# Designing a nanobody against an actinomycete cupin

The target is a cupin domain-containing protein from Actinomycetes, possibly a single domain of it: MTAGSAPEFERVNLSAIPLDPVVAHAGQGTIRATTVVTGAQLAGGCNFIDVAELPPGTTIGAHRHTPAQEEFYLILAGRGLMRREDRTFEVGPGDLIRNPPGGLHGLSNTSDDVLRLFVFELSVGGDG

The starting nanobody, numbered sequentially like the target, is: QVQLVESGGSLVQPGGSLRLSCAASGRTSSNMLMGWFRQAPGKEREFVAAIRLSDGSTNYADSAKGRFTLSRDNTKNTVYLQMNSLKPDDTAVYYCAAKMSSFGIESPSLVQYWGQGTQVTVSS

Computed backbone of the complex, before any changes:
């Protein structure tokens, strides 16, 4: 019931939310993640809101999204190395990184500290 | 939203093979994760394997590596779990699981949609 229900919240602290071990996109090591809000619970065209913690040395493997998906990574804490297509650049707190529809991206925690990530994905939909 | 229908559970002898199927219908997405969990009597539901429909990437629990193969047929929105060299310890109800997410599905708390389960029994 509660796991599949729409939890009512006005505010949640993302640092306090329970996370589970996962392997992301065939990446290196195990990261910790959860879904904060599913698309079924949202009024608009957002597919989900996820949060994750990447321990040092772990990665979200490089992967390409379909043309129907636009995804954003917001770095909440820590530092890492972002891959976007053929470019690689450092990222840190406050950085918002867009992966356009059909885009390729990946993220590596090359630091000694935990990297904390907020993710949301939008449907590429029809006209309103 | 998404409905999952499993099939293929059966009684088999140790060393045998079995193929489970799970068909997804409803509002599916190519970026969906689909996979399998199992629950043996008196135990918690545990992750077996998952595949991302968009690129076919897979992740297997240690207990499944080398013996189980997960595959997909995107034209039917169906995933298959080929189970070989079955052992009595593989006896469980196998549940299809699915989620739309950037990351993974390796824990029951991460699962968005569950199937009804299909019984696999390995005994002589």
């Amino acid at each position: 019931m509660t796991a599949g229900s729409a939890p009512e919240f006005e505010r949640v602290n993302l640092s306090a939310i329970p996370l589970d071990p996962v392997v992301a996109h065939a990446g290196q090591g195990t990261i910790r993640a959860t879904t904060v809000v599913t698309g079924a619970q949202l009024a608009g065209g957002c597919n989900f809101i996820d949060v994750a913690e990447l321990p040092p040395g772990t990665t979200i493997g490089a992967h390409r999204h379909t043309p129907a998906q636009e995804e954003f990574y917001l770095i909440l804490a820590g530092r890492g190395l972002m891959r976007r297509e053929d470019r690689t650049f450092e990222v840190g707190p406050g950085d918002l990184i867009r992966n356009p529809p059909g885009g390729l991206h990946g993220l590596s925690n090359t630091s000694d500290d935990v990297l904390r990530l907020f993710v949301f994905e939008l449907s590429v939909g029809g006209d309103g | 939203q998404v409905q999952l229908v499993e099939s293929g559970g059966s009684l088999v002898q140790p060393g045998g093979s079995l193929r489970l199927s799970c068909a997804a219908s409803g509002r599916t997405s190519s970026n969906m994760l689909m996979g399998w969990f199992r629950q043996a009597p008196g135990k918690e539901r545990e992750f077996v394997a998952a595949i991302r429909l968009s690129d076919g990437s897979t992740n297997y629990a240690d207990s499944a590596k080398g013996r189980f193969t997960l595959s997909r047929d995107n034209t039917k929105n169906t995933v298959y779990l080929q189970m070989n060299s079955l052992k009595p310890d593989d006896t469980a109800v196998y549940y299809c699981a699915a989620k739309m997410s950037s990351f993974g599905i390796e824990s029951p708390s991460l699962v968005q949609y569950w199937g009804q389960g299909t019984q696999v029994t390995v005994s002589s």

Nothing here is measured in the laboratory; all structures and binding effects are computed predictions.

## 1. N31D

With N31D in place, predicted binding falls. In the starting design, our first template, CDR1 residue N31 rests against target Q69 and hydrogen-bonds to target E121. The variant cannot be placed reliably, so its contacts are unknown. Aspartate keeps the shape of asparagine but cannot normally donate a hydrogen bond, and its negative charge probably repels E121.

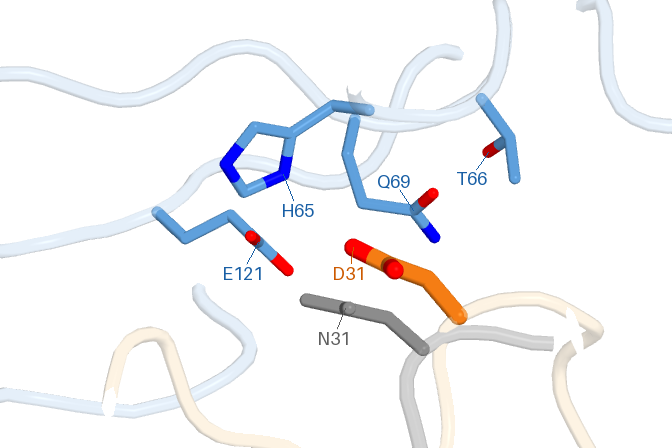
N31D near target H65, T66, Q69 and E121, with the old side chain gray, the new one orange and target residues blue. Here and below, any dashes link polar atoms that lie close in one sampled model; the text follows the consensus of the predictions, so the two can differ.

## 2. D55S/S102W

D55S/S102W makes modelled binding drop sharply, and no trustworthy pose emerges. In the template, D55 in CDR2 has no consistent partner. S102 in CDR3 is closely surrounded: its backbone hydrogen-bonds to target H25 and D50, and it also lies against F48 and bonds to E71. Crowding by tryptophan is the likelier problem, although the substitutions are not separated.

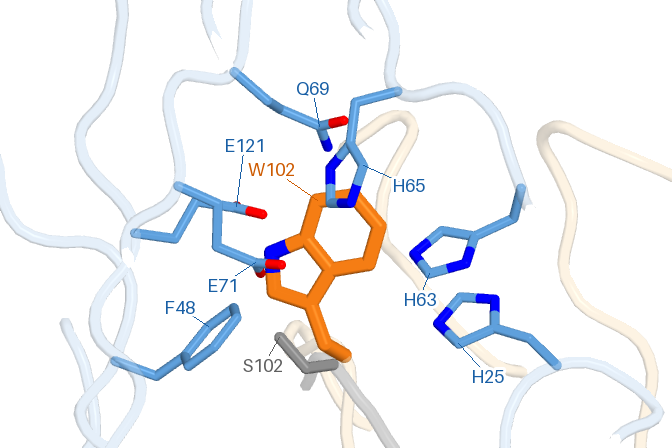
S102W, with the variant laid onto the earlier design's pose, among target H25, F48, H63, E71 and E121.

## 3. N31T/M100I/F103V

The N31T/M100I/F103V variant is predicted to engage the target far less strongly than the template does. Its position is uncertain. In the template's CDR3, M100 only grazes target F48, whereas F103 fills a largely hydrophobic pocket formed by target I31, A33, D50, A52, I60, L117 and V119. Valine would leave much of that space empty, and threonine may disturb the bond from binder position 31 to target E121. Neither can be blamed individually.

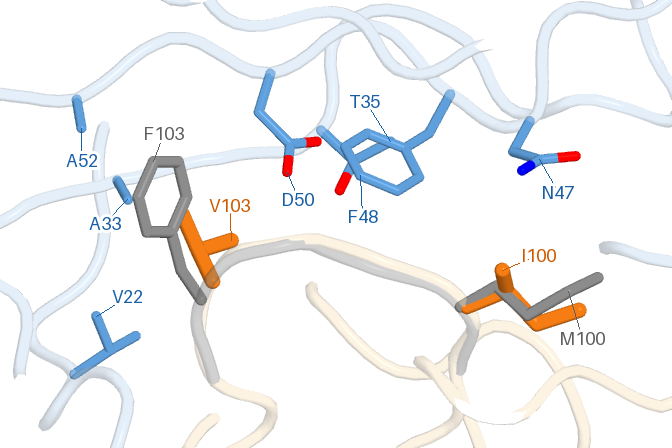
F103V and M100I near target V22, A33, T35, F48, D50 and A52.

## 4. S29N/M100L/I105N

As for S29N/M100L/I105N, the binder ends up binding worse in the prediction. All three positions are peripheral in the template: S29 in CDR1 brushes target Q69, while M100 and I105 in CDR3 brush target F48 and V22, respectively. The variant has no dependable pose, and the loss of such light contacts does not explain the result.

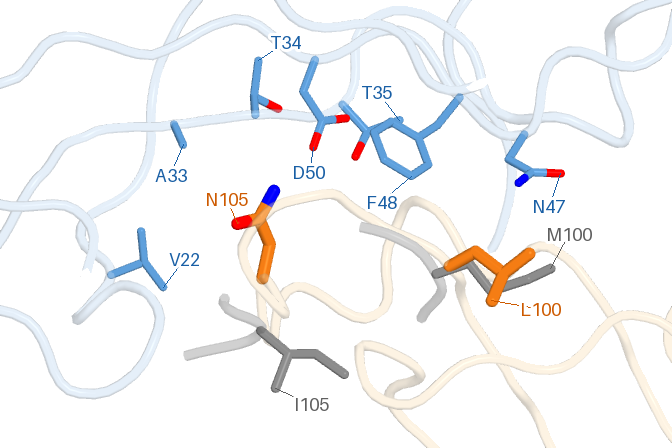
I105N and M100L near target V22, T34, T35 and F48.

## 5. F103M

Against the template, F103M is predicted to leave the nanobody a poorer binder. Methionine still reaches target A52, I60 and V119 but gives up I31, A33, D50 and L117. Next door, binder S102 loses its hydrogen bond to target E71. A slim, flexible chain apparently cannot cover the pocket walls as a broad ring does.

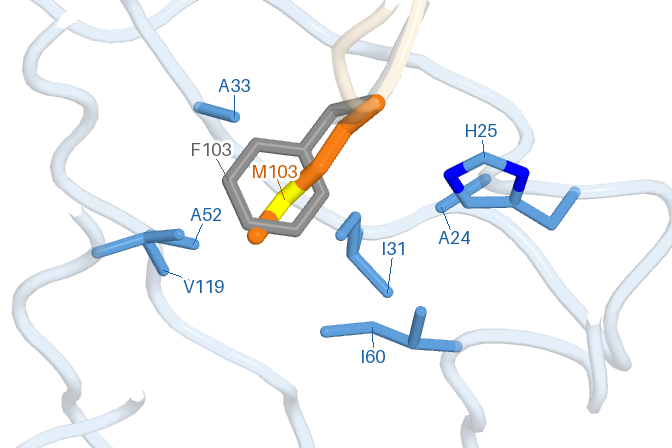
F103M among target I31, A33, A52, I60 and V119.

## 6. F103L

F103L is expected to weaken binding. The model cannot settle on a placement, so the leucine's contacts are unknown. Leucine is hydrophobic but shorter than phenylalanine and not flat, which suggests that the target's pocket selects for size and shape as well as oiliness.

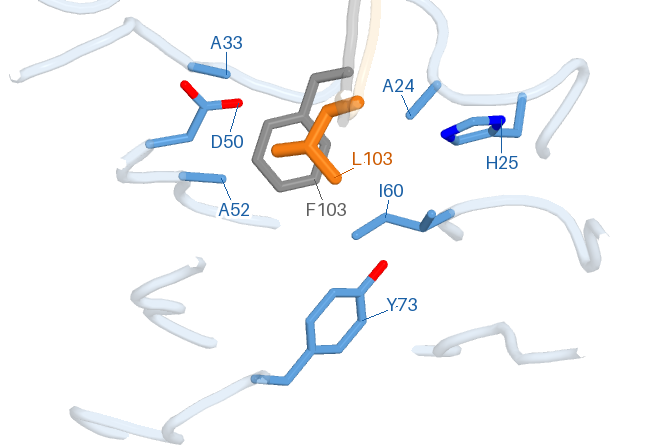
F103L near target A24, H25, A33, D50, A52 and I60.

## 7. F103V

With F103V alone, computed binding falls. Valine retains only target I31 from the pocket, and the binder shifts. Binder S29 and N31 gain hydrogen bonds to target Q69, and binder K99 forms a salt bridge with target D50. However, N31 loses target E121, and binder S102 loses its bonds to target D50 and E71. The new polar contacts do not appear to compensate, and the template keeps F103.

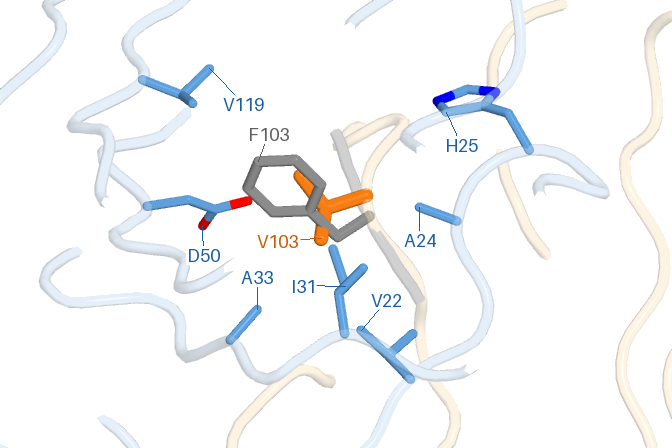
F103V near target V22, A24, I31, A33, D50 and V119.

## 8. N31S/S109R

N31S/S109R raises binding, according to the model, and becomes the template. The small hydroxyl side chain of S31 hydrogen-bonds to both target Q69 and E121, and neighboring binder S30 gains a bond to target T66. In CDR3, R109 replaces the serine's hydrogen bond to target D20 with a salt bridge and lies against that residue. Both substitutions suit acidic partners, and either could account for the gain.

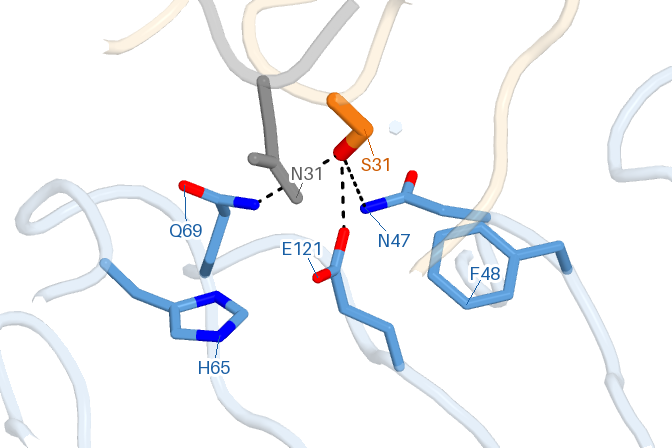
N31S near target N47, F48, Q69 and E121.

## 9. M100N/G104T

The M100N/G104T variant is modelled as engaging the target less strongly than the template does. Both CDR3 positions make firmer contact, N100 with target F48 and T104 with target V22. Elsewhere, contacts are traded. Binder F103 gains target A24 but loses L117, and binder S107 and L110 no longer lean on target D20, despite small gains at Q69 and T35. Replacing a flexible glycine may distort the loop, though the asparagine could also contribute.

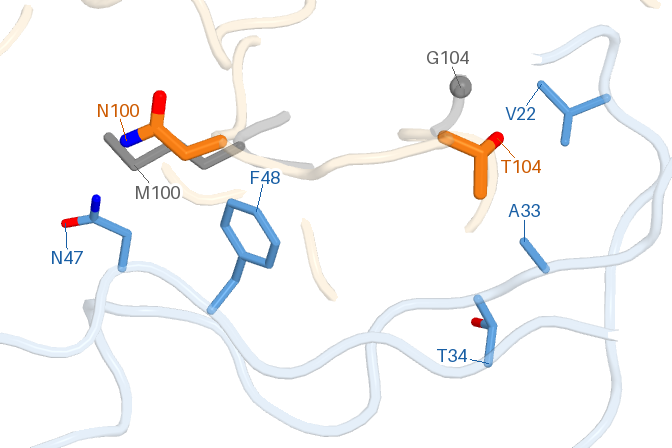
M100N and G104T near target V22, T34, N47 and F48.

## 10. S31L

As for S31L, the binder ends up with worse predicted binding. Leucine cannot make the serine's hydrogen bonds to target Q69 and E121, and it finds no lasting partner. The pose moves, breaking the bonds from binder S30 to target T66 and from the binder's S102 backbone to target D50. New contacts, including binder R27 with target N47, do not make up the difference. This polar site seems to need a small hydrogen-bond donor.

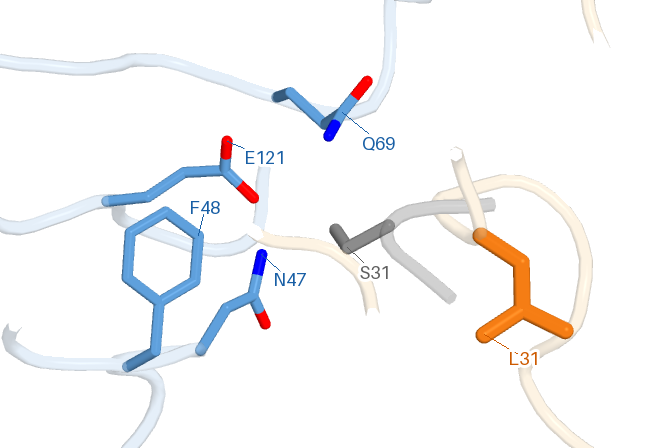
S31L near target N47, F48, Q69 and E121.

## 11. R52F

Against the template, R52F is predicted to make the nanobody a better binder, and it is carried forward. Arginine at this CDR2 position lies against target H25, while phenylalanine covers both A24 and H25. The rest of the loop joins in: binder D55 hydrogen-bonds to target H25 and meets H63, and binder S57 settles against H25. A flat ring plausibly seats CDR2 more snugly, outweighing a lost bond between binder Q112 and target T38.

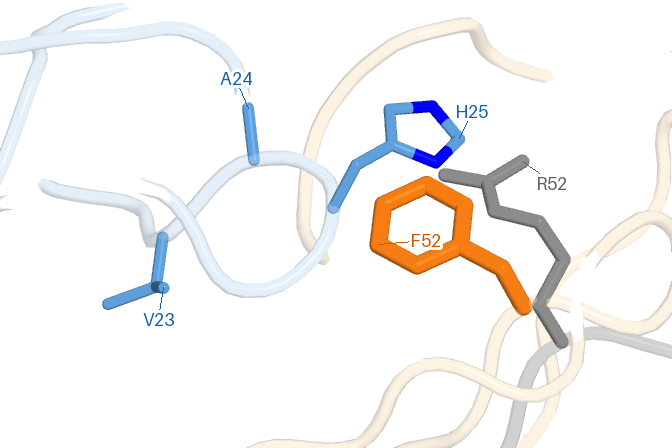
R52F beside target V23, A24 and H25.

## 12. R27T/S30T/F52I

R27T/S30T/F52I is expected to weaken binding. Binder position 27 has no regular partner before or after. T30 only skims target T66 and Q69, losing the serine's hydrogen bond to T66, and I52 keeps target H25 but not A24. Binder F103 also loses target L117, although Q112 regains its bond to target T38. Contacts linked to both earlier gains are eroded, so the cost may be shared.

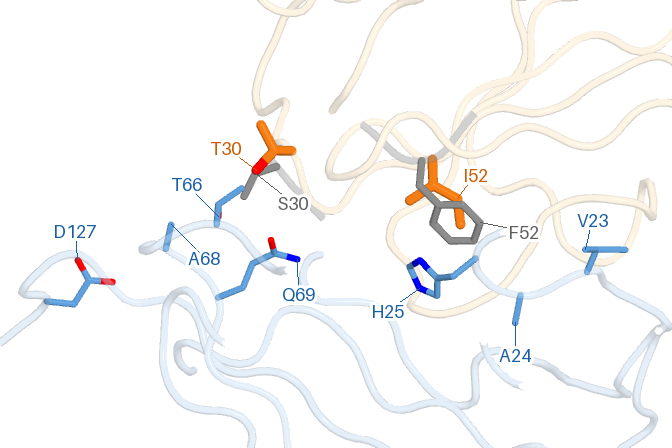
S30T and F52I near target A24, H25, T66 and Q69.

## 13. S101G/S102A/P108V

With S101G/S102A/P108V in place, predicted binding rises, giving a new template. G101 gives up the serine's hydrogen bond to target D50. A102 loses the bond to target E71, but keeps the backbone bonds to H25 and D50 and fits against F48 and D50. Binder position 108 stays out of steady contact.

Those two CDR3 hydroxyls are evidently dispensable in this combination. Smaller residues may let the loop sit closer, or removing proline may relax it, but the contacts alone do not explain the gain.

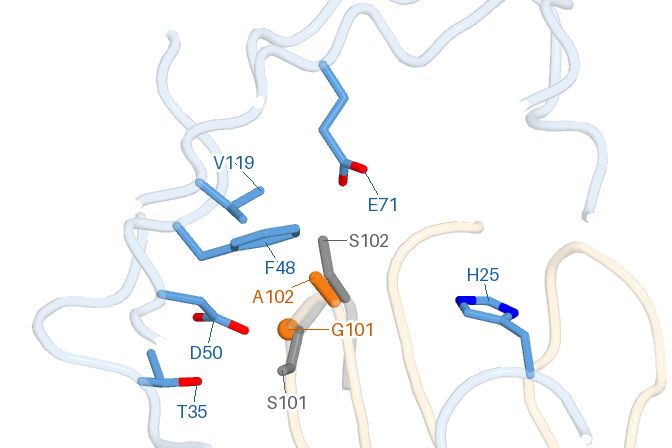
S102A and S101G near target H25, T35, F48, D50 and E71.

## 14. D55T/K99F/G104Y

D55T/K99F/G104Y sends modelled binding steeply down. T55 abandons target H25 and H63 and merely brushes R64. In CDR3, F99 loses the lysine's hydrogen bond to target T35, while the bulky Y104 makes only glancing contact with target V22, V23 and H25. The binder shifts, and its F52, S57 and N59 lose contacts along target V23 to H25. Lost polar bonds and crowding at the former glycine could both be responsible.

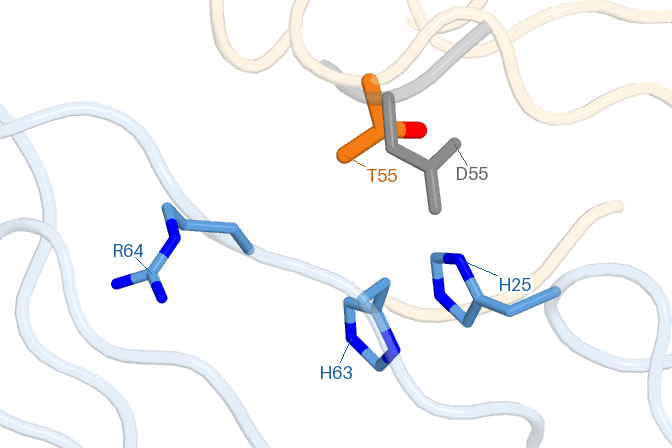
D55T near target H25, H63 and R64.

## 15. E106Y/L110R

The E106Y/L110R variant is predicted to engage the target much less strongly than the template does. In CDR3, Y106 still lies against target V22 but loses the glutamate's hydrogen bond to the V23 backbone. R110 looks productive, keeping the leucine's contacts with target D20 and T34 while adding a salt bridge to D20 and hydrogen bonds to T34 and the P18 backbone.

Yet binder S107 and R109 no longer nestle against target D20, and F52 loses target A24. Adjacent arginines may compete for one aspartate, though the size of the drop is not fully explained.

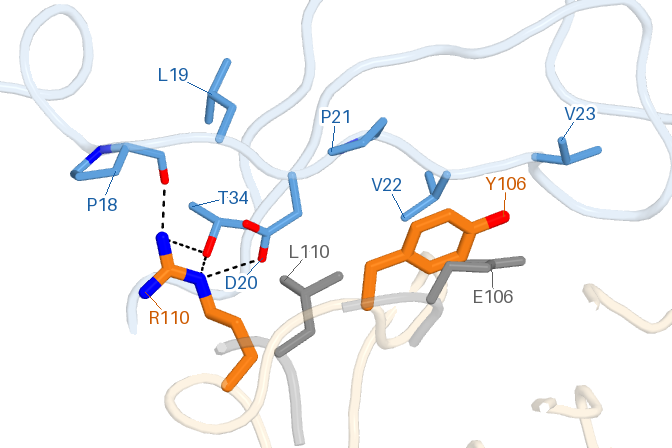
L110R and E106Y near target P18, D20, V22, V23 and T34.

## 16. F52R/M100V

As for F52R/M100V, computed binding ends up worse. Restoring arginine loses target A24, and binder D55 lets go of target H25 and H63, undoing much of what R52F brought. V100 sits more firmly against target F48, while binder S30 loses its bond to target T66. The reversion is the likely cause, with the valine's share unknown.

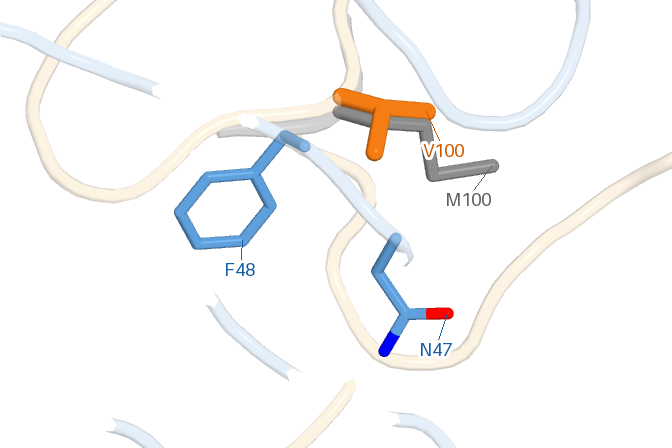
M100V beside target N47 and F48.

## 17. R27A/N59L

Against the template, R27A/N59L is predicted to leave a poorer binder. A27 loses the arginine's faint contact with target A40. At the end of CDR2, N59 rests against target V23, but leucine hardly reaches it despite being more hydrophobic. Binder F52, S57 and S107 also lose contact with target A24, H25 and D20, respectively. Asparagine may help position CDR2, though the substitutions are not tested separately.

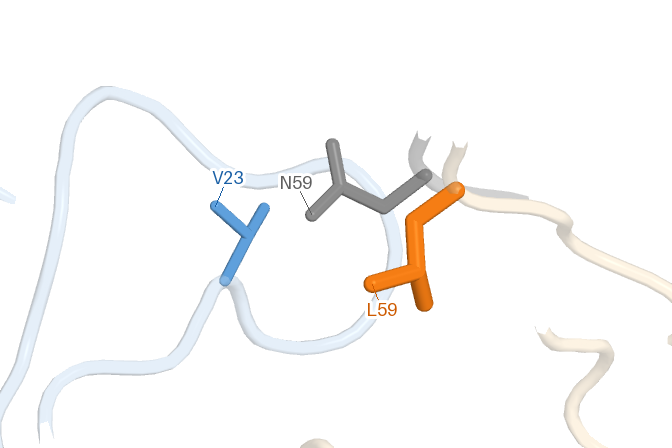
N59L beside target V23.

## What this target wants from a binder

The best design is variant 13, which carries N31S/R52F/S101G/S102A/P108V/S109R. It is predicted to bind far better than the starting nanobody, with a confidently modelled interface.

Its sequence is: QVQLVESGGSLVQPGGSLRLSCAASGRTSSSMLMGWFRQAPGKEREFVAAIFLSDGSTNYADSAKGRFTLSRDNTKNTVYLQMNSLKPDDTAVYYCAAKMGAFGIESVRLVQYWGQGTQVTVSS

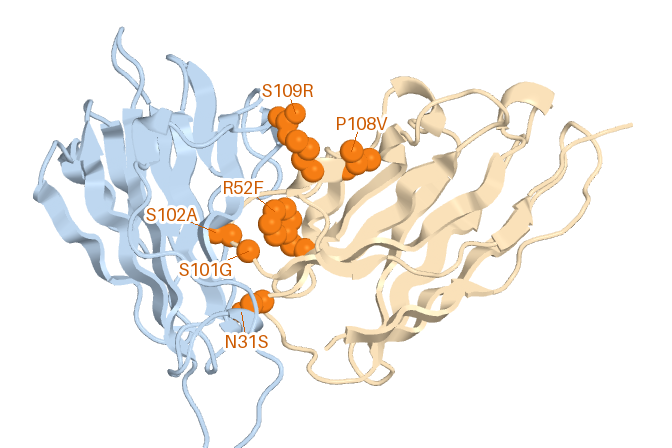
The final complex, with the target pale blue, the binder pale orange and side chains that differ from the start as orange spheres.

The predictions favor two aromatic anchors on the binder. F103 fills the pocket lined by target I31, A33, A52, I60 and V119, where methionine, leucine and valine all fall short. F52 covers target A24 and H25, supported by binder D55, S57 and N59.

Around F103, they favor small residues: G101, G104 and an A102 whose backbone bonds to target H25 and D50. In CDR1, they favor serines, with S30 bonding to target T66 and S31 to target N47, Q69 and E121. The binder's other polar links are K99 to target T35, E106 to the target's V23 backbone, and S107 and R109 to target D20, with binder L110 resting alongside. Only the preferences at binder positions 31, 52 and 103 are backed by single substitutions; the rest are inferred from combinations and contacts.

The predictions argue against an acidic or bulky hydrophobic residue at binder position 31 and against shrinking either aromatic anchor. More tentatively, they disfavor bulk at 102 or 104 and a second arginine beside R109. A new contact is worth judging by what it displaces, since several variants gain one locally and still lose predicted binding overall.